Changes to a minibinder against a phage tail protein

The target was a phage tail protein from Budviciaceae, or possibly one domain of it. Its site was largely helical, with hydrophobic patches bordered by acidic side chains.

Target sequence: MPLQPHKSNEIRFSMKSLKEQLLTPTKSAVKKNILGADVFIRRLTAQELLDYDEQAERIRESGTAQQQSVHSVEFILNALVDADGNALPVGDLPSAMELLAVHDNPALVDALVEVQKHSVIKIEEAEKNS

Starting binder, 78 residues: MSEEKRRLLDRLNGEIQAAFGAFLRVLRPLLEHIAAAKAAGRSGEEPDVRREDDRLRRALRRKLREWLEAVERRRAAR

Predicted complex (target, then binder):
């Protein structure tokens, strides 16, 4: 079978397709101290925020206080990433119940507010308001 | 920490979370409006589409400001 000559090095240097570029957004990770640990947090997507609100409403209507606390702490955990903005291995994070067992409520609220800030305001605006 | 200060911080925490929920409840209809206009093939520049978008974005900014003010009240009291 004859080999076709091809545009040699230009083909090798081709960028990702436009579709791939649009479906691969730049990951963002901001370093914060959360619950006494230096971690990286991401912004939750609009869909994730809407899903959070819907579940919070269901829990408010028919759930327990523990379920409300667990759901709030899971919001914090869902935002944690590695330095490159990639998901952390499953075993690298504590459960929400483990965090509730060792941190007081003011500390958990401080952490929750930091994640909320990052998800809904620009980084430079959060830095100005700190 | 005094019991009085602890009760204040608990109240302020409640206000922060309520304000965050109120912000998210305006975000939902804004996203639904955007999706509905797209599904109907309507331009965002059509006067009624733009008017509704402007109304929702103003409401969203107002809720964001209220949430930030609640956050600041807790920070100042802590």
């Amino acid at each position: 079978m004859p080999l076709q000559p091809h545009k040699s090095n230009e083909i090798r240097f081709s960028m990702k397709s436009l579709k791939e570029q649009l479906l691969t957004p730049t990951k963002s990770a901001v370093k914060k101290n959360i619950l006494g640990a230096d971690v990286f947090i991401r912004r939750l997507t609009a869909q994730e925020l809407l899903d959070y609100d819907e579940q919070a409403e269901r829990i408010r209507e028919s759930g327990t206080a523990q379920q409300q606390s667990v759901h709030s702490v899971e919001f914090i955990l869902n935002a944690l990433v590695d330095a490159d903005g990639n998901a952390l291995p499953v075993g690298d994070l504590p459960s929400a119940m483990e965090l509730l067992a060792v941190h007081d409520n003011p500390a958990l609220v401080d952490a929750l507010v930091e994640v909320q800030k990052h998800s809904v305001i620009k980084i430079e605006e959060a830095e100005k308001n700190s | 920490m005094s019991e009085e200060k602890r009760r204040l911080l608990d109240r302020l925490n409640g206000e922060i979370q309520a304000a965050f929920g109120a912000f998210l409840r305006v975000l939902r209809p804004l996203l639904e409006h955007i999706a509905a206009a797209k599904a109907a093939g309507r331009s965002g520049e059509e006067p009624d589409v733009r008017r509704e978008d402007d109304r929702l974005r103003r409401a969203l900014r107002r809720k964001l400001r209220e949430w930030l003010e609640a956050v600041e009240r807790r920070r100042a009291a802590r």

Binder helix 1 ran from target Val109, past Phe75 and Gln116, to Leu50 and Asp53. Helix 2 lay along the target between Pro106 and Ile121. All structures and effects of sequence changes were computed, not measured. Each design was made from and compared with the best so far, called the reference.

Design 1. With L24M, the binder was predicted to bind less strongly. On helix 1, Leu24 had rested against target Leu49 and Asp53. Methionine kept both and reached Leu50, but binder Phe20 lost contact with target Phe75. The longer side chain may have disturbed its neighbour's fit.

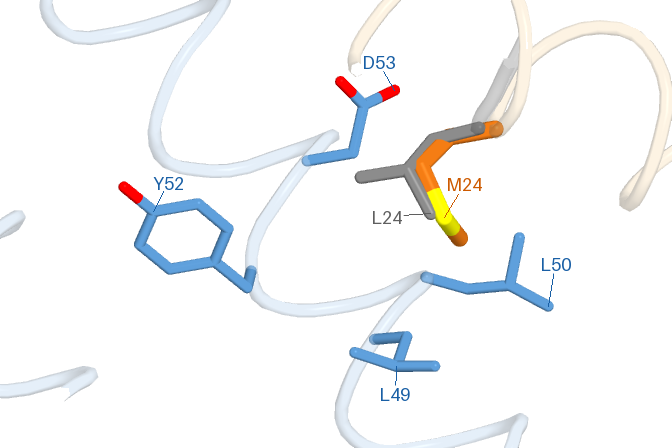
L24M, with the old side chain gray, the new one orange, and target Leu49, Leu50, Tyr52 and Asp53 blue. Dashes in these pictures mark polar contacts in a single prediction; the discussion ignores those that don't recur across predictions.

Design 2. Once the binder acquired R28N, the modelled complex was far less stable. Arg28, on helix 1, had lain against target Leu50, hydrogen-bonded to its backbone and formed a salt bridge with Asp53. Short, neutral asparagine probably could not replace these interactions, although no reliable pose emerged to show this.

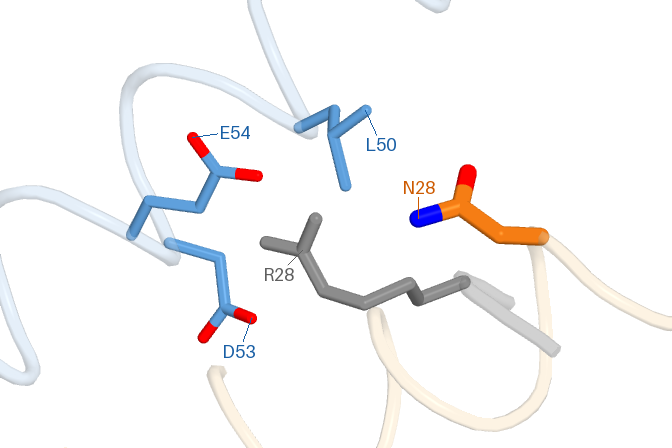
R28N beside target Leu50, Asp53 and Glu54.

Design 3. Introducing R78Y lowered the predicted affinity. The binder's terminal Arg78 had formed a salt bridge with target Asp110, whereas tyrosine only grazed Asp110 and Pro106. This acidic edge seemed to favor a positive charge over a ring.

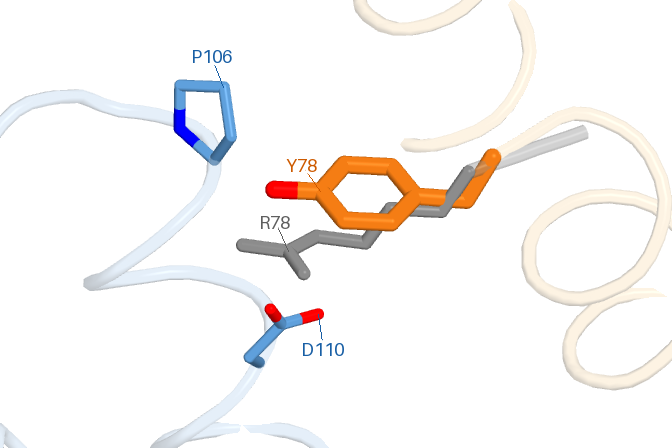
R78Y beside target Pro106 and Asp110.

Design 4. Edited by R74K, the binder was expected to bind less strongly. At this helix 2 position, lysine preserved arginine's hydrogen bond to the target Pro106 backbone and its salt bridge with Asp110, but lost the packing against Val109. Binder Gln17 gained contact with target Leu112. Keeping the charge at position 74 was apparently not enough.

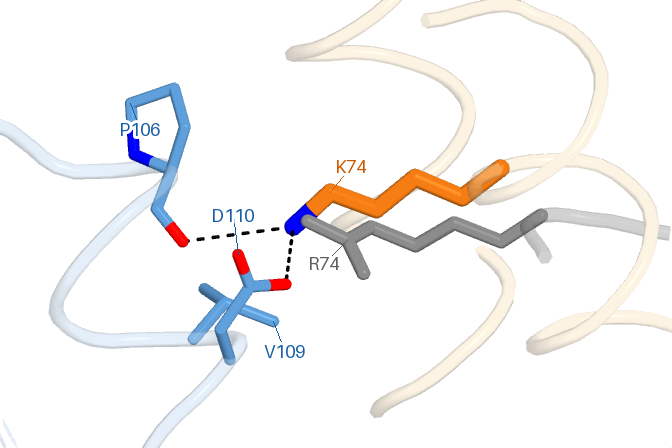
R74K near target Pro106, Val109 and Asp110.

Design 5. With R74W in the binder, the complex was computed to be far more stable. Tryptophan covered target Pro106 and Val109, and a hydrogen bond to Asp110 replaced arginine's salt bridge. The indole probably suited this spot by pairing a broad nonpolar face with a hydrogen-bond donor. Elsewhere, binder Leu9 met target Pro106, binder Trp67 hydrogen-bonded to Gln116, and binder Arg75 paired with Glu114. This design became the reference.

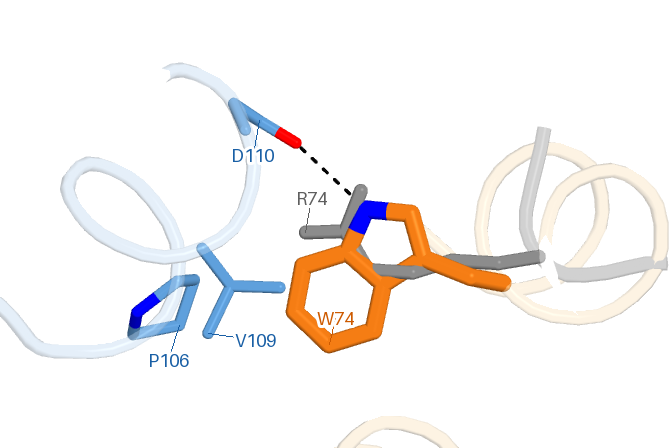
R74W near target Pro106, Val109 and Asp110.

Design 6. Introducing D10G reduced the modelled affinity. Asp10, on helix 1, had only brushed target Asn105, and glycine made no lasting contact. Binder Arg61 gained a salt bridge with target Glu127, while binder Leu9 left Pro106. Glycine's flexibility may have loosened this part of the helix.

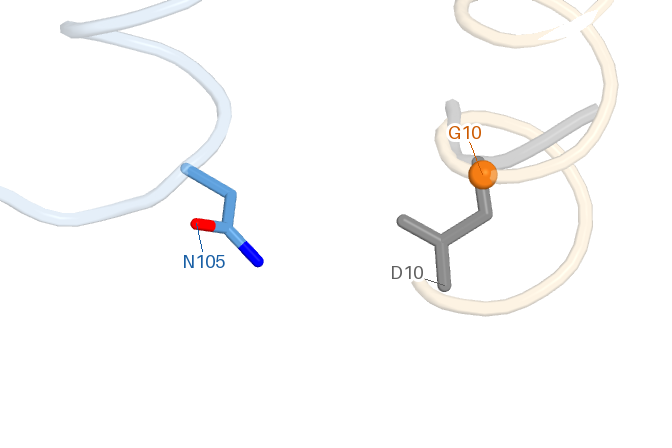
D10G next to target Asn105.

Design 7. With Q17N/L64K, the binder was predicted to bind far less strongly. On helix 1, Asn17 lacked glutamine's hydrogen bond to target Gln116. On helix 2, Lys64 formed a salt bridge with target Glu124 but gave up leucine's contact with Val120. Binder Leu9 and Leu27 came away from target Pro106 and Leu50, and binder Trp74 touched Asp110 without its hydrogen bond. This design alone could not separate the two changes.

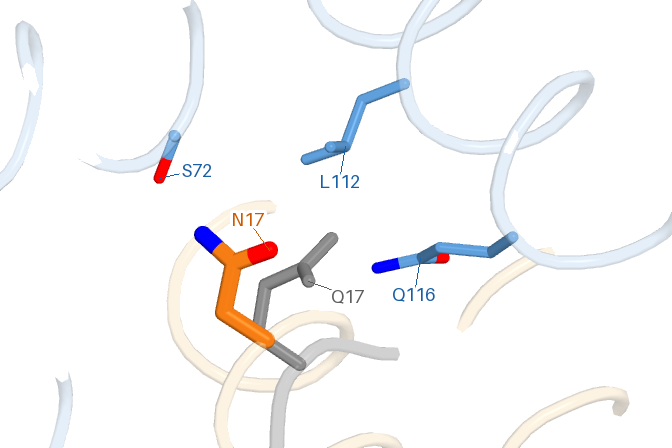
Q17N among target Ser72, Leu112 and Gln116.

Design 8. After the binder acquired L31F, the predicted complex was less stable. Leu31, on helix 1, had scarcely reached target Ala46 and Leu50. Phenylalanine settled against Ala46, and binder Arg61 paired with target Glu127. These added contacts did not explain the decline.

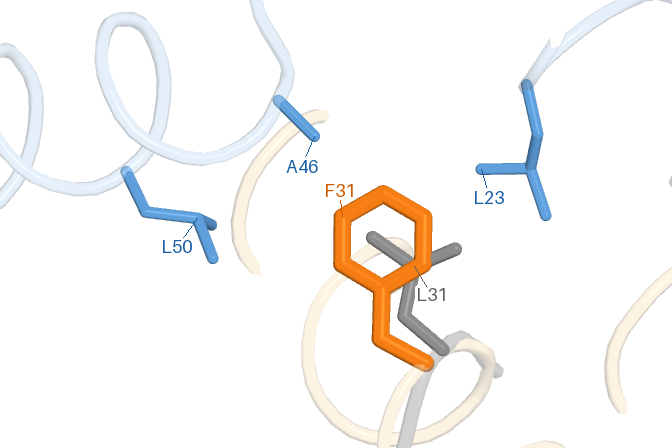
L31F near target Leu23, Ala46 and Leu50, with the old binder laid onto the new pose.

Design 9. Introducing L64W sharply lowered the computed affinity. Tryptophan touched target Val120 and Glu124, as leucine had, but nearby binder Trp67 lost Val120 and met Val113 instead. Binder Leu9 and Leu27 also lost target Pro106 and Leu50. The large ring may have crowded helix 2 and shifted how the binder sat.

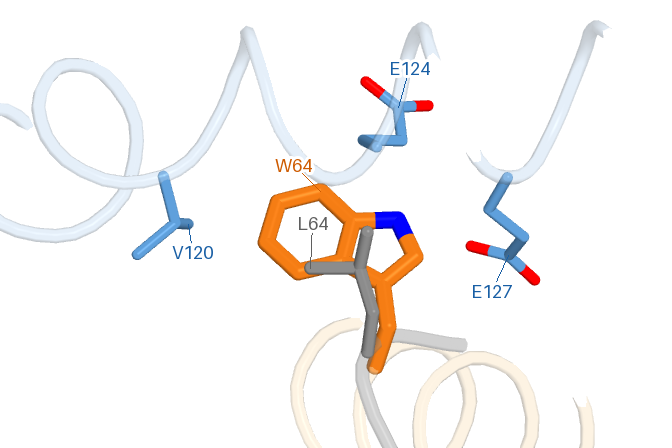
L64W beside target Val120, Glu124 and Glu127.

Design 10. Edited by G21Y/L24K, the binder was expected to bind much more weakly. On helix 1, Gly21 had skimmed target Asp53, and Leu24 had leaned on Leu49 and Asp53. The new binder could not be placed with confidence. Bulk at position 21, a charge beside target Leu49, or both could have been responsible.

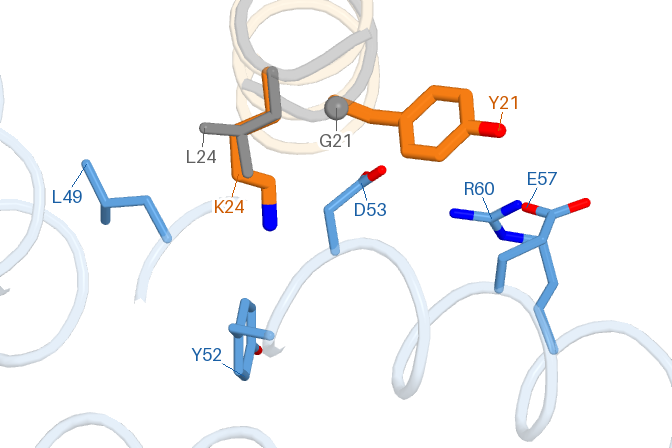
G21Y/L24K with target Leu49, Tyr52, Asp53, Glu57 and Arg60.

Design 11. With L27I in the binder, the modelled complex was far less stable. Leu27, on helix 1, had rested on target Leu50, while isoleucine found no steady partner. Binder Phe20 gained target Tyr52, but binder Leu9 lost Pro106, Leu64 lost Val120, and Trp67 lost its hydrogen bond to Gln116. Branching closer to the backbone may have spoiled the local fit and unsettled both helices.

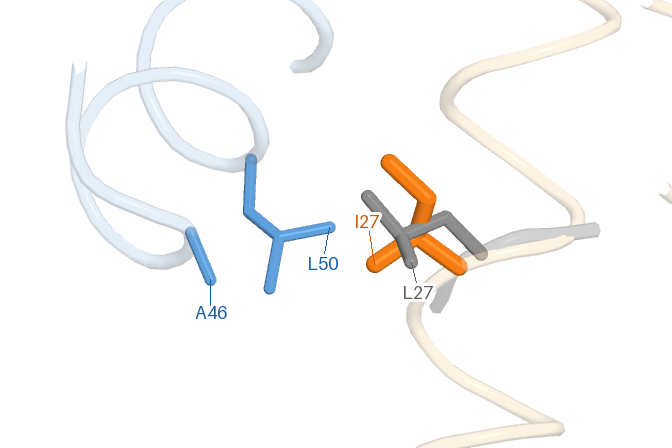
L27I beside target Ala46 and Leu50.

Design 12. Introducing R78N greatly lowered the predicted affinity. Arg78 had lain against target Pro106 and paired with Asp110, whereas asparagine merely brushed Pro106. Binder Trp67 and Trp74 lost their hydrogen bonds to target Gln116 and Asp110, and binder Leu9 left Pro106. As with tyrosine, removing the long, positive side chain was the likely cost.

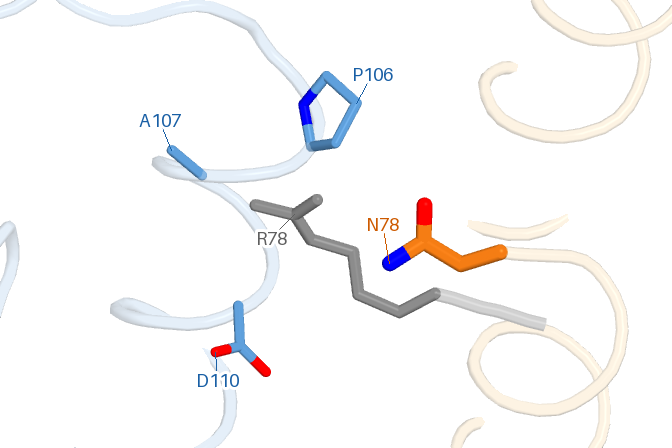
R78N near target Pro106, Ala107 and Asp110.

Design 13. With D10N, the binder was predicted to bind about as strongly, and the change was not kept. The faint contact with target Asn105 disappeared, as did that between binder Leu64 and target Glu124. Since asparagine also removed the charge, glycine's earlier penalty more plausibly came from its effect on the backbone.

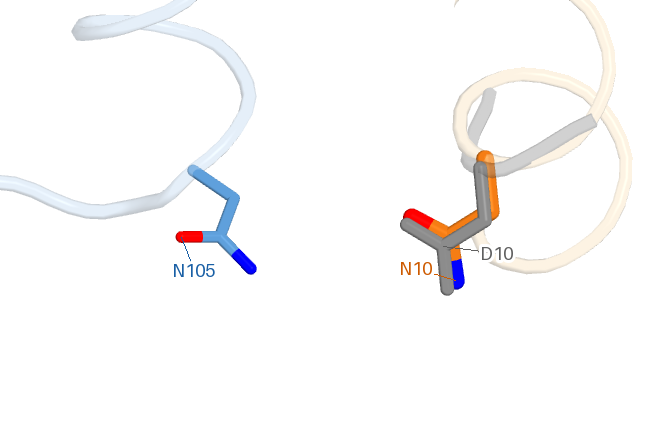
D10N next to target Asn105.

Design 14. When the binder acquired Q17N alone, the computed complex was far less stable. Shorter by a methylene, asparagine lost the hydrogen bond to target Gln116 and only grazed Ser72 and Leu112. The losses at binder Leu9, Leu27 and Trp74 seen in design 7 recurred, although binder Arg28 gained a salt bridge with target Glu54. Q17N was thus enough for a large drop, which left the effect of L64K unresolved.

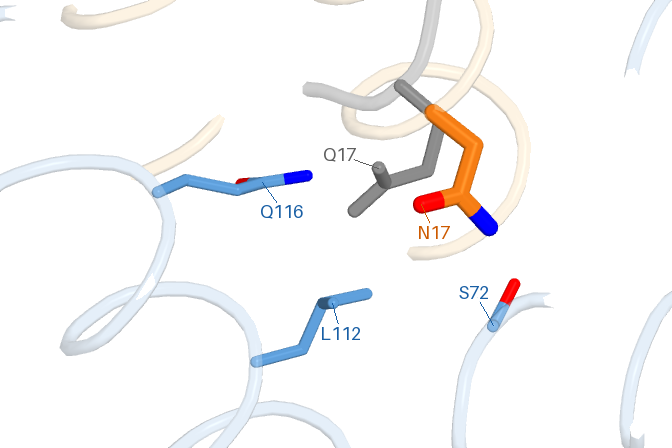
Q17N among target Ser72, Leu112 and Gln116.

Design 15. Introducing L27Y/L68R raised the predicted affinity. Tyr27 traded leucine's contact with target Leu50 for Ala46 and Ile123, spanning separate stretches of the target chain. On helix 2, Leu68 had hardly reached target Glu124, whereas arginine formed a salt bridge with it, despite lying near the like charge of Lys117. Binder Arg61 also paired with target Glu127. The ring's reach, the charge pairing or both may have helped. Both changes joined R74W in the new reference.

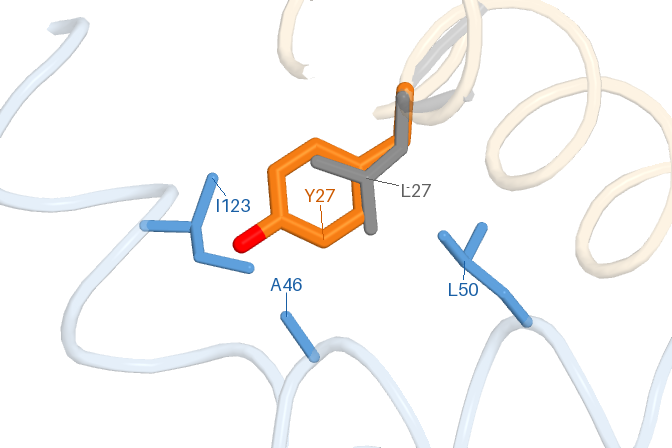
L27Y with target Ala46, Leu50 and Ile123.

Design 16. Edited by F20Y, the binder was expected to bind less strongly. Phe20, on helix 1, had nestled among target Phe75, Gln116 and Val120. Tyrosine kept Phe75 and Gln116 but lost Val120. Its hydroxyl was probably a poor match for these largely nonpolar surroundings.

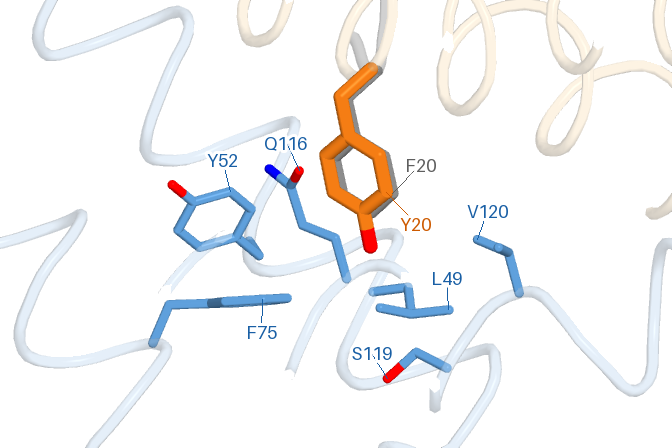
F20Y among target Leu49, Tyr52, Phe75, Gln116, Ser119 and Val120.

Design 17. With F20Y/F23V in the binder, the modelled complex was less stable. Here Tyr20 retained phenylalanine's partners, including target Val120, while the smaller Val23, a helical turn away, lost Val120 and kept Ile123. Binder Arg57 exchanged its salt bridge with target Glu127 for hydrogen bonds to the backbone of Ala126, Glu127 and Asn129. The hydroxyl may again have been costly, and the effect of F23V was not isolated.

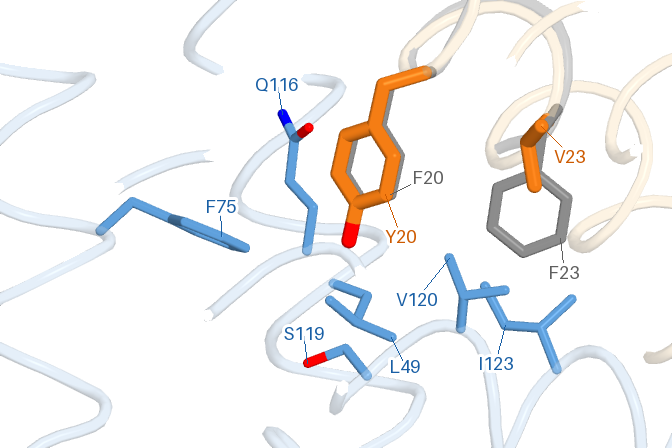
F20Y/F23V among target Leu49, Phe75, Gln116, Ser119, Val120 and Ile123.

The best overall was design 15, which carried L27Y/L68R/R74W. It had a confidently modelled interface and was predicted to bind far more strongly than the starting binder.

Final sequence: MSEEKRRLLDRLNGEIQAAFGAFLRVYRPLLEHIAAAKAAGRSGEEPDVRREDDRLRRALRRKLREWREAVERWRAAR

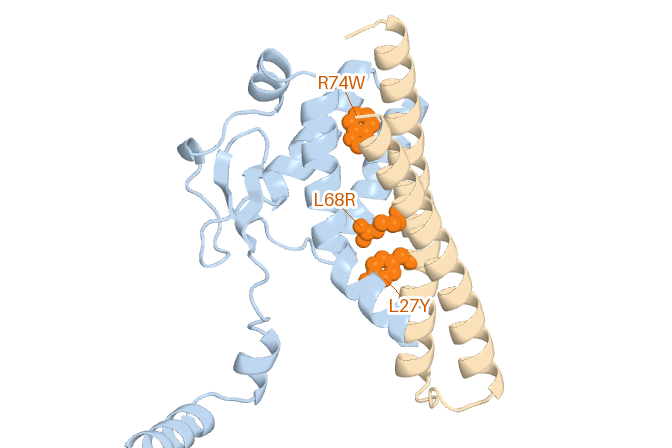
The whole final complex, with the target pale blue, the binder pale orange and the side chains changed by L27Y/L68R/R74W as orange spheres.

For this target, the predictions favored a hydrophobic centre flanked by positive charges. Binder Phe20, Phe23, Leu24 and Trp67 covered the surface around target Leu49, Phe75 and Val120, and position 17 needed glutamine's reach to hydrogen-bond with target Gln116. The clearest gain came from tryptophan at position 74, over target Pro106 and Val109. Arginine was favored at position 28, by target Asp53 and Glu54, and at position 78, by Asp110. Binder Tyr27 and Arg68 were supported only as a pair.

The predictions argued against shortening binder residues 17, 28 or 78 to asparagine, and against glycine at 10, lysine at 74, tyrosine at 78 and the rings tried at 31 and 64. Even the conservative-looking F20Y, L24M and L27I were disfavored, which suggested that this surface was sensitive to the exact shape and polarity of the side chains covering it.